Side-chain requirements of a nanobody designed against an EthD family reductase

The target was an EthD family reductase from Streptomycetaceae, or possibly one domain of it. The site centred on a helix in its C-terminal half and extended to a nearby strand, and the binder was a 122-residue nanobody (VHH). Every structure and binding outcome described here was computed, and none was measured.

Target sequence: MTTYLITVLSNVHEGREKDFHDWYENTHIPEILEVPGVLSIRRLVLNDEQIGADKGHSQAHYRHLTLIEIETDDFDASLAAISTLDGSRAEELLIPGQVLASLYRDPKVYTRS

Starting nanobody sequence: QVQLVETGGGLVQAGGSLRLSCAASGNTSLIATMGWYRQAPGKQRELVAAILSKLFSRYADSVQGRFTISRDNAKNAVYLQMNSLTPEDTAVYFCNAISVDRSRGGEATTYWGQGTQVTVSS

Modelled complex:
């Protein structure tokens, strides 16, 4: 068993923010949570103020971040299962070329005792 | 059952191009992803490229910018355009498909083709 984190950065077409949030909350997130091995999903929105904005290095270009934590013996199968949940709704709402996914593994969590 | 048949392999000079094709037949309605792997003599099978969805594709670092994967869902086919070939690309290329049955808890089944030889001469 290996634990992975999928990060998805995205932007939504102008005027479609509500449709995107409604689809995610009511359909997409519940479907992803049913995929075997998915442990948690976090959704974040880009903050209006950014650290180091005057240096260009912290100017984020994506309004939406989704974090999907998955524990699995077969990542390719898990990813295939999640990909069945994409479709015309994602194509309709997300700006082409402004979706970036990254894969990380072996999370370590440090919290106050 | 899903059957995968590769075509388009062969011998090509370094710097040349080839286009591989893979057709899926049988119970193809549950195919979620398709892709290409390769295995050189004495090496392990490795990912070359895969199509995960209309929004996402994966490429091995060694082929990025030279190879392009595409998929025709109506024909249940996947293609690999290979440009700027080098002798290090010599391998057996395997078509791959993963089907997912959401009615069975997201059960995944992996299918492989028999492979097609690509040989790049210097």
């Amino acid at each position: 068993m290996t634990t992975y984190l999928i990060t998805v950065l995205s932007n939504v077409h102008e005027g479609r923010e509500k449709d995107f949030h409604d689809w995610y909350e009511n359909t997409h997130i519940p479907e992803i949570l049913e995929v075997p091995g998915v442990l948690s999903i976090r959704r974040l929105v880009l903050n209006d103020e950014q650290i180091g904005a005057d240096k260009g290095h912290s100017q984020a270009h994506y309004r939406h971040l989704t974090l999907i934590e998955i524990e699995t013996d077969d990542f390719d199968a898990s990813l295939a299962a999640i990909s069945t949940l994409d479709g015309s709704r994602a194509e309709e709402l997300l700006i082409p070329g402004q979706v970036l996914a990254s894969l990380y593994r072996d999370p370590k969590v440090y919290t106050r005792s | 059952q899903v059957q995968l048949v590769e075509t388009g392999g062969g011998l090509v000079q370094a710097g040349g191009s080839l286009r591989l094709s893979c057709a899926a037949s049988g119970n193809t309605s549950l195919i979620a992803t398709m892709g290409w792997y390769r295995q050189a003599p004495g090496k392990q099978r490795e990912l070359v490229a895969a199509i995960l969805s209309k929004l996402f594709s994966r490429y091995a670092d060694s082929v990025q910018g030279r190879f392009t994967i595409s998929r025709d869902n109506a024909k249940n086919a996947v293609y690999l355009q290979m440009n700027s070939l080098t002798p290090e690309d010599t391998a057996v290329y395997f078509c791959n498909a993963i089907s997912v049955d959401r009615s069975r808890g997201g059960e995944a089944t992996t299918y492989w083709g028999q492979g097609t030889q690509v040989t790049v001469s210097s």

Residues are numbered sequentially along each chain, not by an antibody scheme. In the starting model, binder A32 and T33 in CDR1 rested on target A80, framework Y37 hydrogen-bonded to target D76, and CDR2 and CDR3 supplied the remaining contacts. Each variant carried one replacement in the binder and was compared with the template, the best design up to that point.

The predicted effect of L52->F, in CDR2, on binding was neutral. The leucine had lain against target L79, whereas the larger ring also reached D76 and A80, and binder I98 picked up target A77. The backbone hydrogen bond to target S83 persisted. The extra contact brought no evident benefit, and leucine was retained.

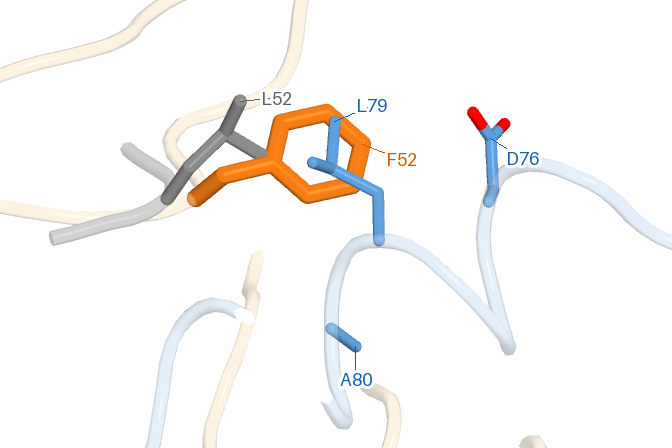
L52->F beside target D76, L79 and A80, with the old side chain in gray, the new one in orange and target residues in blue. Here and below, any dashes link polar atoms that lie close in one sampled model; the description keeps to bonds found in a majority of the models.

When F56->K was introduced in CDR2, the modelled complex was weaker. The phenylalanine had covered target V99 and A101 on the strand, while the lysine variant could not be placed reliably. A charged amine was probably a poor partner for this nonpolar patch.

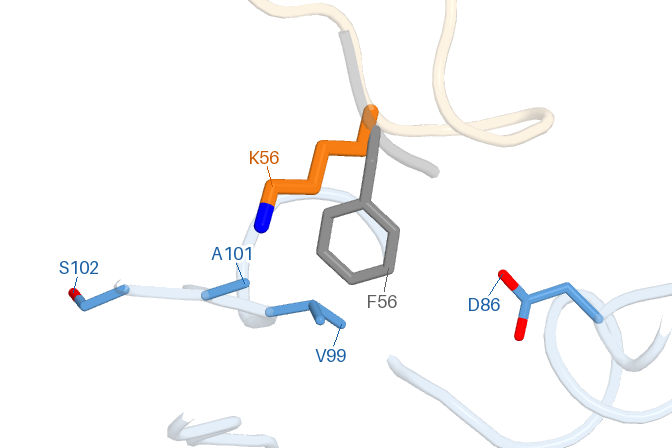
F56->K laid onto the template's pose, with target D86, V99, A101 and S102.

It seemed from the prediction that the L52->I variant bound about as strongly as the template. Isoleucine preserved the contact with target L79 and the backbone bond to S83, and binder R102 gained a salt bridge to target E31. Position 52 apparently accepted several hydrophobic shapes, perhaps because its hydrogen bond did not involve its side chain. The template was unchanged.

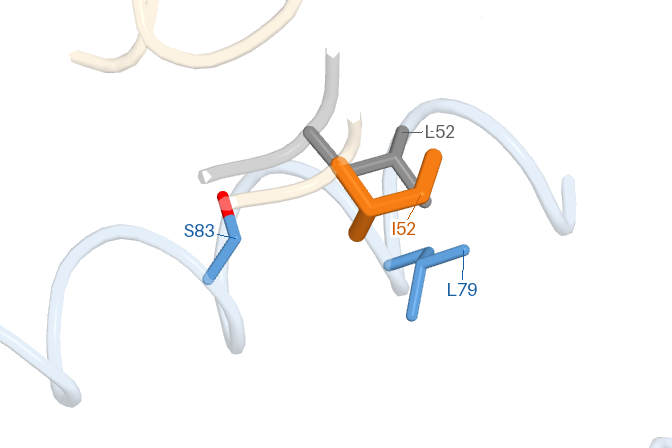
L52->I with target L79 and S83.

Taken alone, R102->I in CDR3 was predicted to make the binder hold less tightly than the template. The arginine had leaned on target L85, and no dependable arrangement emerged with isoleucine. Although isoleucine might seem a natural partner for leucine, the reach or charge of arginine may have mattered more, with acidic target E31 nearby.

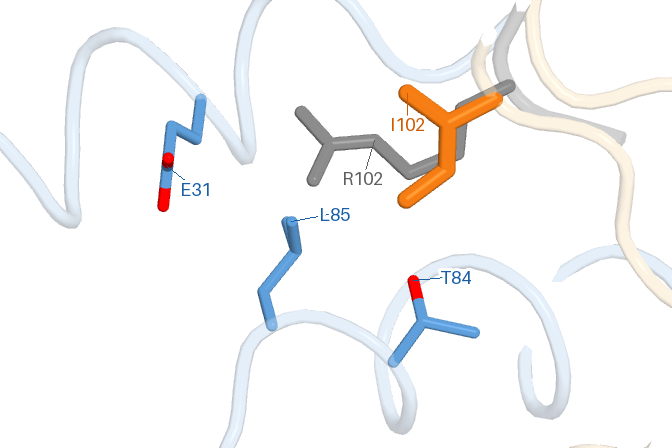
R102->I superimposed on the template's pose, with target E31, T84 and L85.

For I98->V, in CDR3, computed binding was lower. The isoleucine had sat against target D76 and A80, and the valine variant's position was uncertain. Removing a single carbon plausibly left the side chain too short to fill the space against the helix.

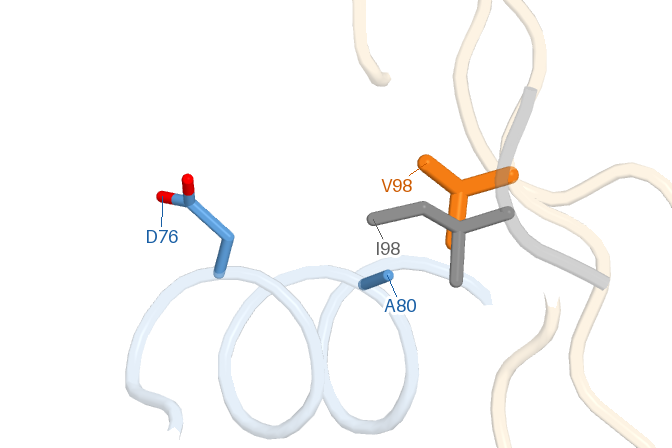
I98->V with target D76 and A80.

With V100->I, also in CDR3, the modelled binder appeared to bind less tightly. Valine had nestled among target A80, A81 and T84, whereas isoleucine gave no trustworthy complex. This stretch of helix may have been fitted closely already, leaving no room for another carbon.

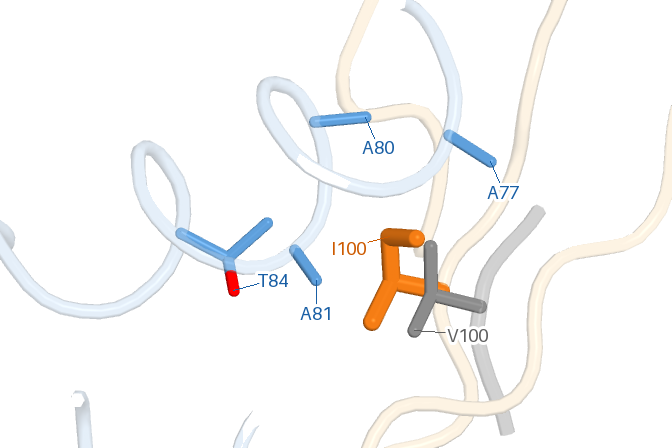
V100->I with target A77, A80, A81 and T84.

The predicted effect of G105->L, in CDR3, on binding was negative. Glycine had only grazed target P36, and the leucine variant had no reliable placement, so the contacts did not explain the result. The loop possibly needed a backbone conformation that glycine adopts more easily.

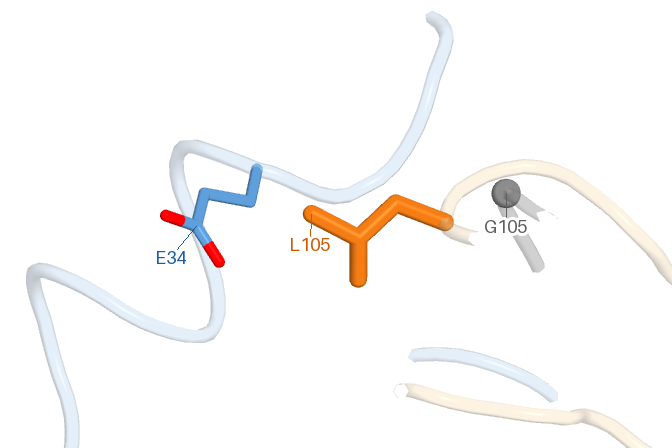
G105->L with target E34.

When A108->Y was introduced in CDR3, the computed complex was weaker. The alanine methyl had met target A77, but with tyrosine the binding geometry was left unresolved. Two alanines in contact imply closely approaching backbones, where a phenol ring would probably be crowded.

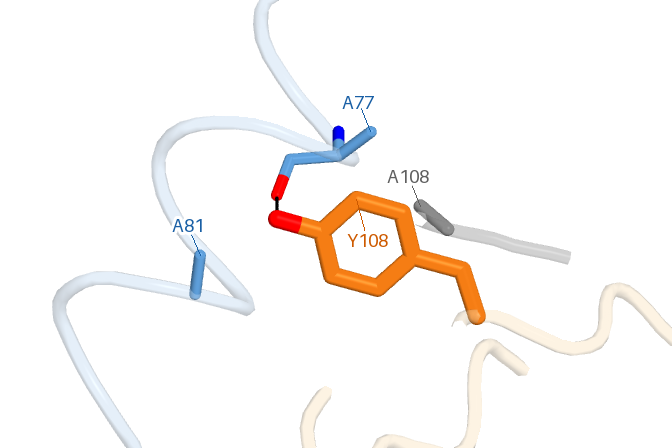
A108->Y with target A77 and A81.

The R58->N variant, altered in CDR2, seemed in the model to bind less strongly than the template. Arginine had formed a salt bridge with target D76, and the variant found no convincing orientation. Short and neutral, asparagine could not reproduce that ion pair, which likely accounted for the loss.

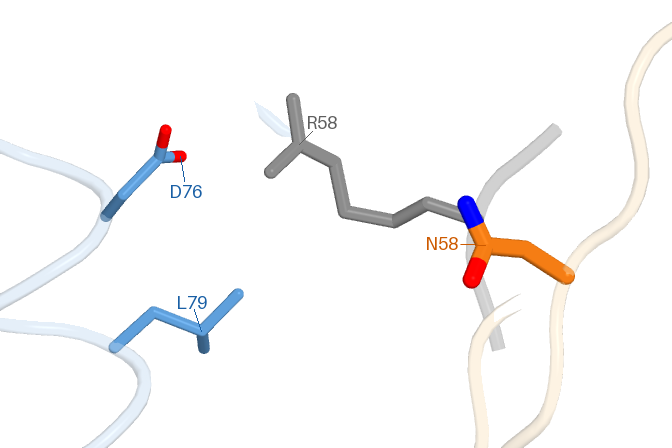
R58->N with target D76 and L79.

On its own, K54->L in CDR2 was expected to loosen binding. Lysine had both lain along target E91 and paired with its charge, while the leucine variant's contacts could not be established. Leucine offers hydrocarbon but no amine, suggesting that this acidic neighbour preferred a polar, positive partner. The starting design remained the template.

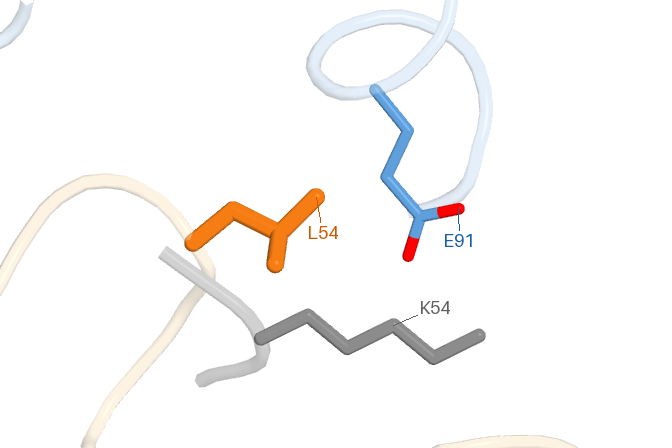
K54->L with target E91.

For S53->N, in CDR2, predicted binding was higher. Serine had scarcely reached target D86, whereas asparagine hydrogen-bonded to it and to the backbone of target S83. Binder R58 also settled against target L79. The longer amide side chain probably bridged a gap that the hydroxyl could not, and this variant became the template.

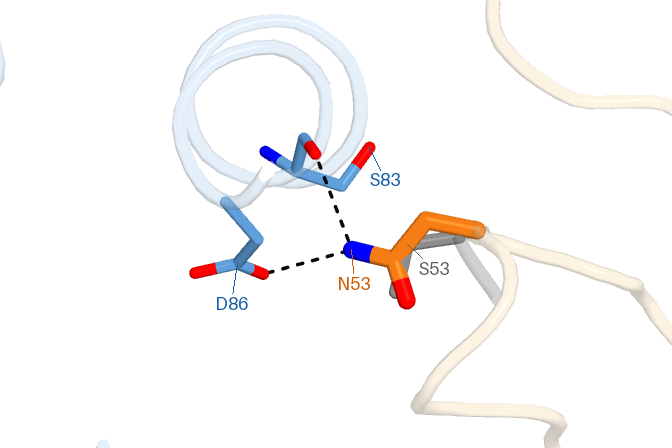
S53->N with target S83 and D86.

With G106->F, in CDR3, the binder appeared in the prediction to bind far more tightly. Glycine had made no lasting contact, but the ring lay against target E34, V35, P36, A81 and L85. Binder R102 gained packing on target E31 and a salt bridge to E34, while binder L52 lost touch with target L79. The ring presumably filled a largely nonpolar hollow between the central helix and the adjacent loop. It was carried forward with N53 in the new template.

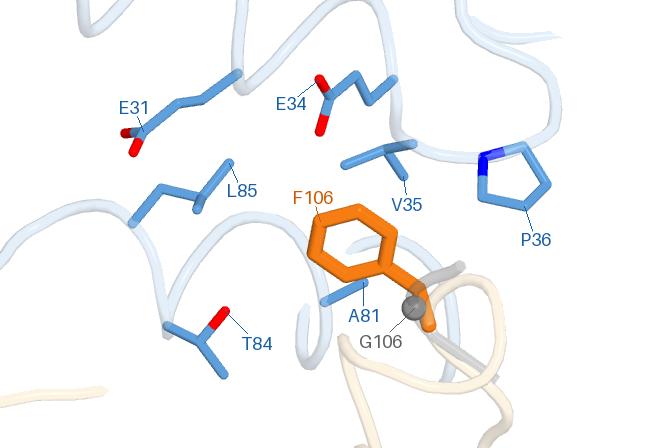
G106->F with target E34, V35, P36, A81 and L85.

The computed effect of A108->P on binding was strongly negative. Proline still met target A77, but in CDR2 the hydrogen bonds from L52 to target S83 and from N53 to target S83 and D86 disappeared. Added packing, of binder L52 on target L79 and S83 and of binder R102 on target L85, did not compensate. The constrained proline backbone may have shifted how the whole nanobody sat.

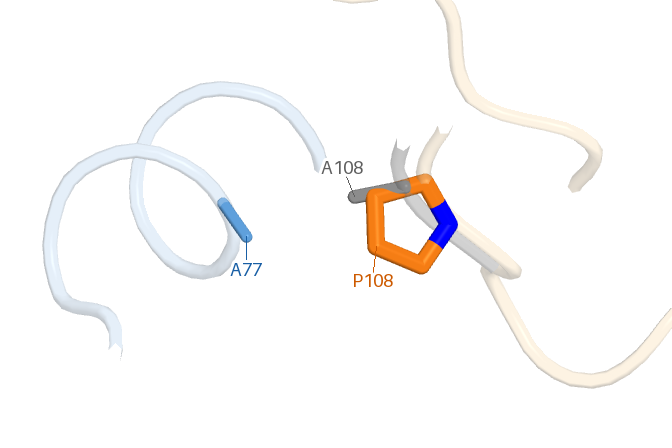
A108->P with target A77.

When F106->I was introduced, the predicted complex was much weaker. The broad contact of the ring with target E34, V35, P36, A81 and L85 gave way to an uncertain placement. Hydrophobicity alone seemed insufficient, as a shorter, branched side chain probably could not span the hollow.

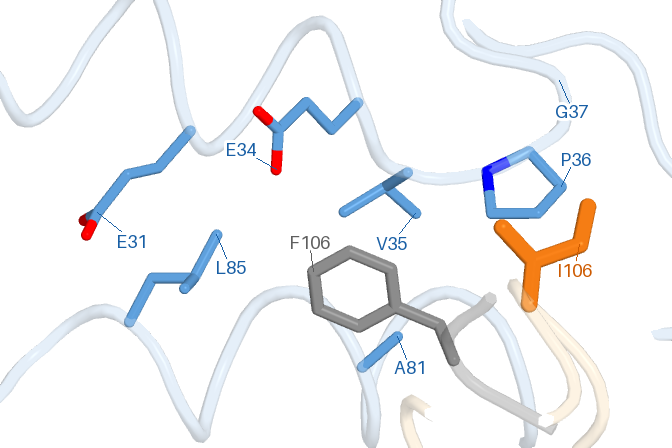
F106->I laid onto the template's pose, with target E34, V35, P36, A81 and L85.

It seemed from the model that the F56->V variant bound far less strongly than the template. Valine merely brushed target V99 and A101, which the ring had covered. Binder N53 lost its bond to the target S83 backbone, and binder L55 left target D86. Gains between binder L52 and target L79, binder N53 and target D86, and a salt bridge from binder K54 to target E91 did not offset this. Together with the lysine result, this suggested that position 56 needed both size and nonpolar character.

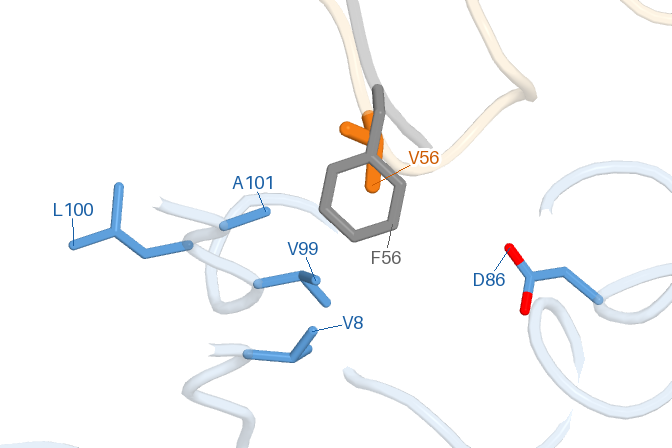
F56->V with target V8, D86, V99, L100 and A101.

Taken alone, the F106->K variant was predicted to bind much less tightly than the template. Lysine formed a salt bridge with target E34 and still touched V35 and L85, but gave up P36 and A81. Binder A32, L55 and R102 also lost their packing on target A80, D86 and E31, respectively. An ion pair was apparently no substitute for the surface that the ring had buried.

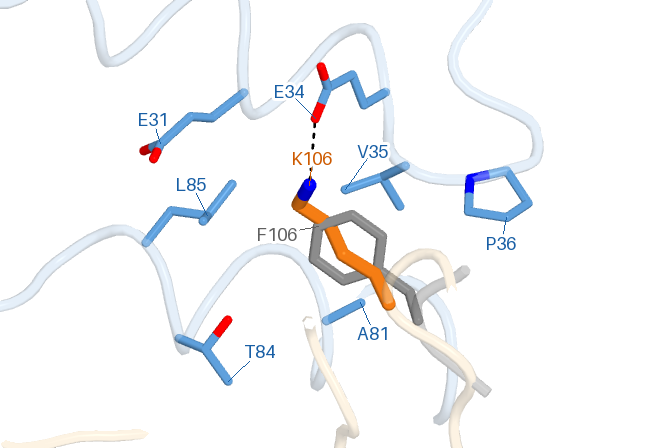
F106->K with target E34, V35, P36, A81 and L85.

For L55->R, in CDR2, computed binding was far lower. Leucine had rested on target D86, yet arginine made no persistent contact despite its complementary charge. The hydrogen bonds from binder L52 and N53 to target S83 were lost, as was the packing of binder R102 on target E31. Leucine may have helped to seat CDR2 where those bonds could form.

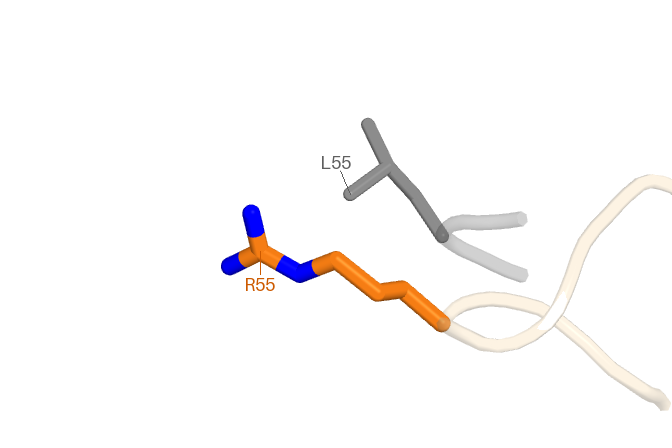
L55->R with the template laid onto the variant's pose and no target residue near enough to be drawn.

The best design overall combined S53->N and G106->F. It was predicted to bind far better than the starting nanobody, and its interface was modelled with confidence.

Final nanobody sequence: QVQLVETGGGLVQAGGSLRLSCAASGNTSLIATMGWYRQAPGKQRELVAAILNKLFSRYADSVQGRFTISRDNAKNAVYLQMNSLTPEDTAVYFCNAISVDRSRGFEATTYWGQGTQVTVSS

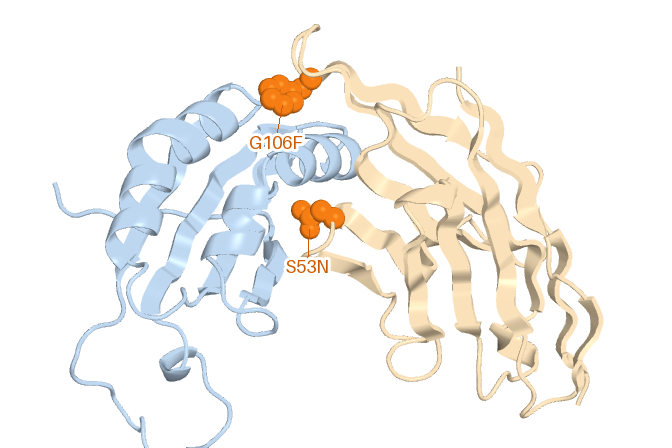
The whole final complex, with the target in pale blue, the binder in pale orange and the side chains introduced by S53->N and G106->F as orange spheres.

Overall, the predictions favored a binder that fitted the target helix from D76 to L85 closely and placed aromatic rings on the neighbouring nonpolar surfaces: F106 among target V35, P36, A81 and L85, and F56 over target V99 and A101. In CDR2 they favored an amide at position 53 to bond with target S83 and D86, with leucine beside it at 55, while position 52 accepted leucine, isoleucine or phenylalanine. Long basic side chains were preferred near the target's acids, with binder R58 at D76, K54 at E91, and R102 at E31 and E34.

The predictions disfavored resizing binder I98 or V100, putting a bulky residue or proline at A108, and exchanging G105 for leucine. They likewise argued against trading the basic residues for shorter neutral ones, or either ring for a branched or charged side chain. Adding a positive charge at binder position 55 or 106 did not repay the packing it displaced, even with a target acid close by.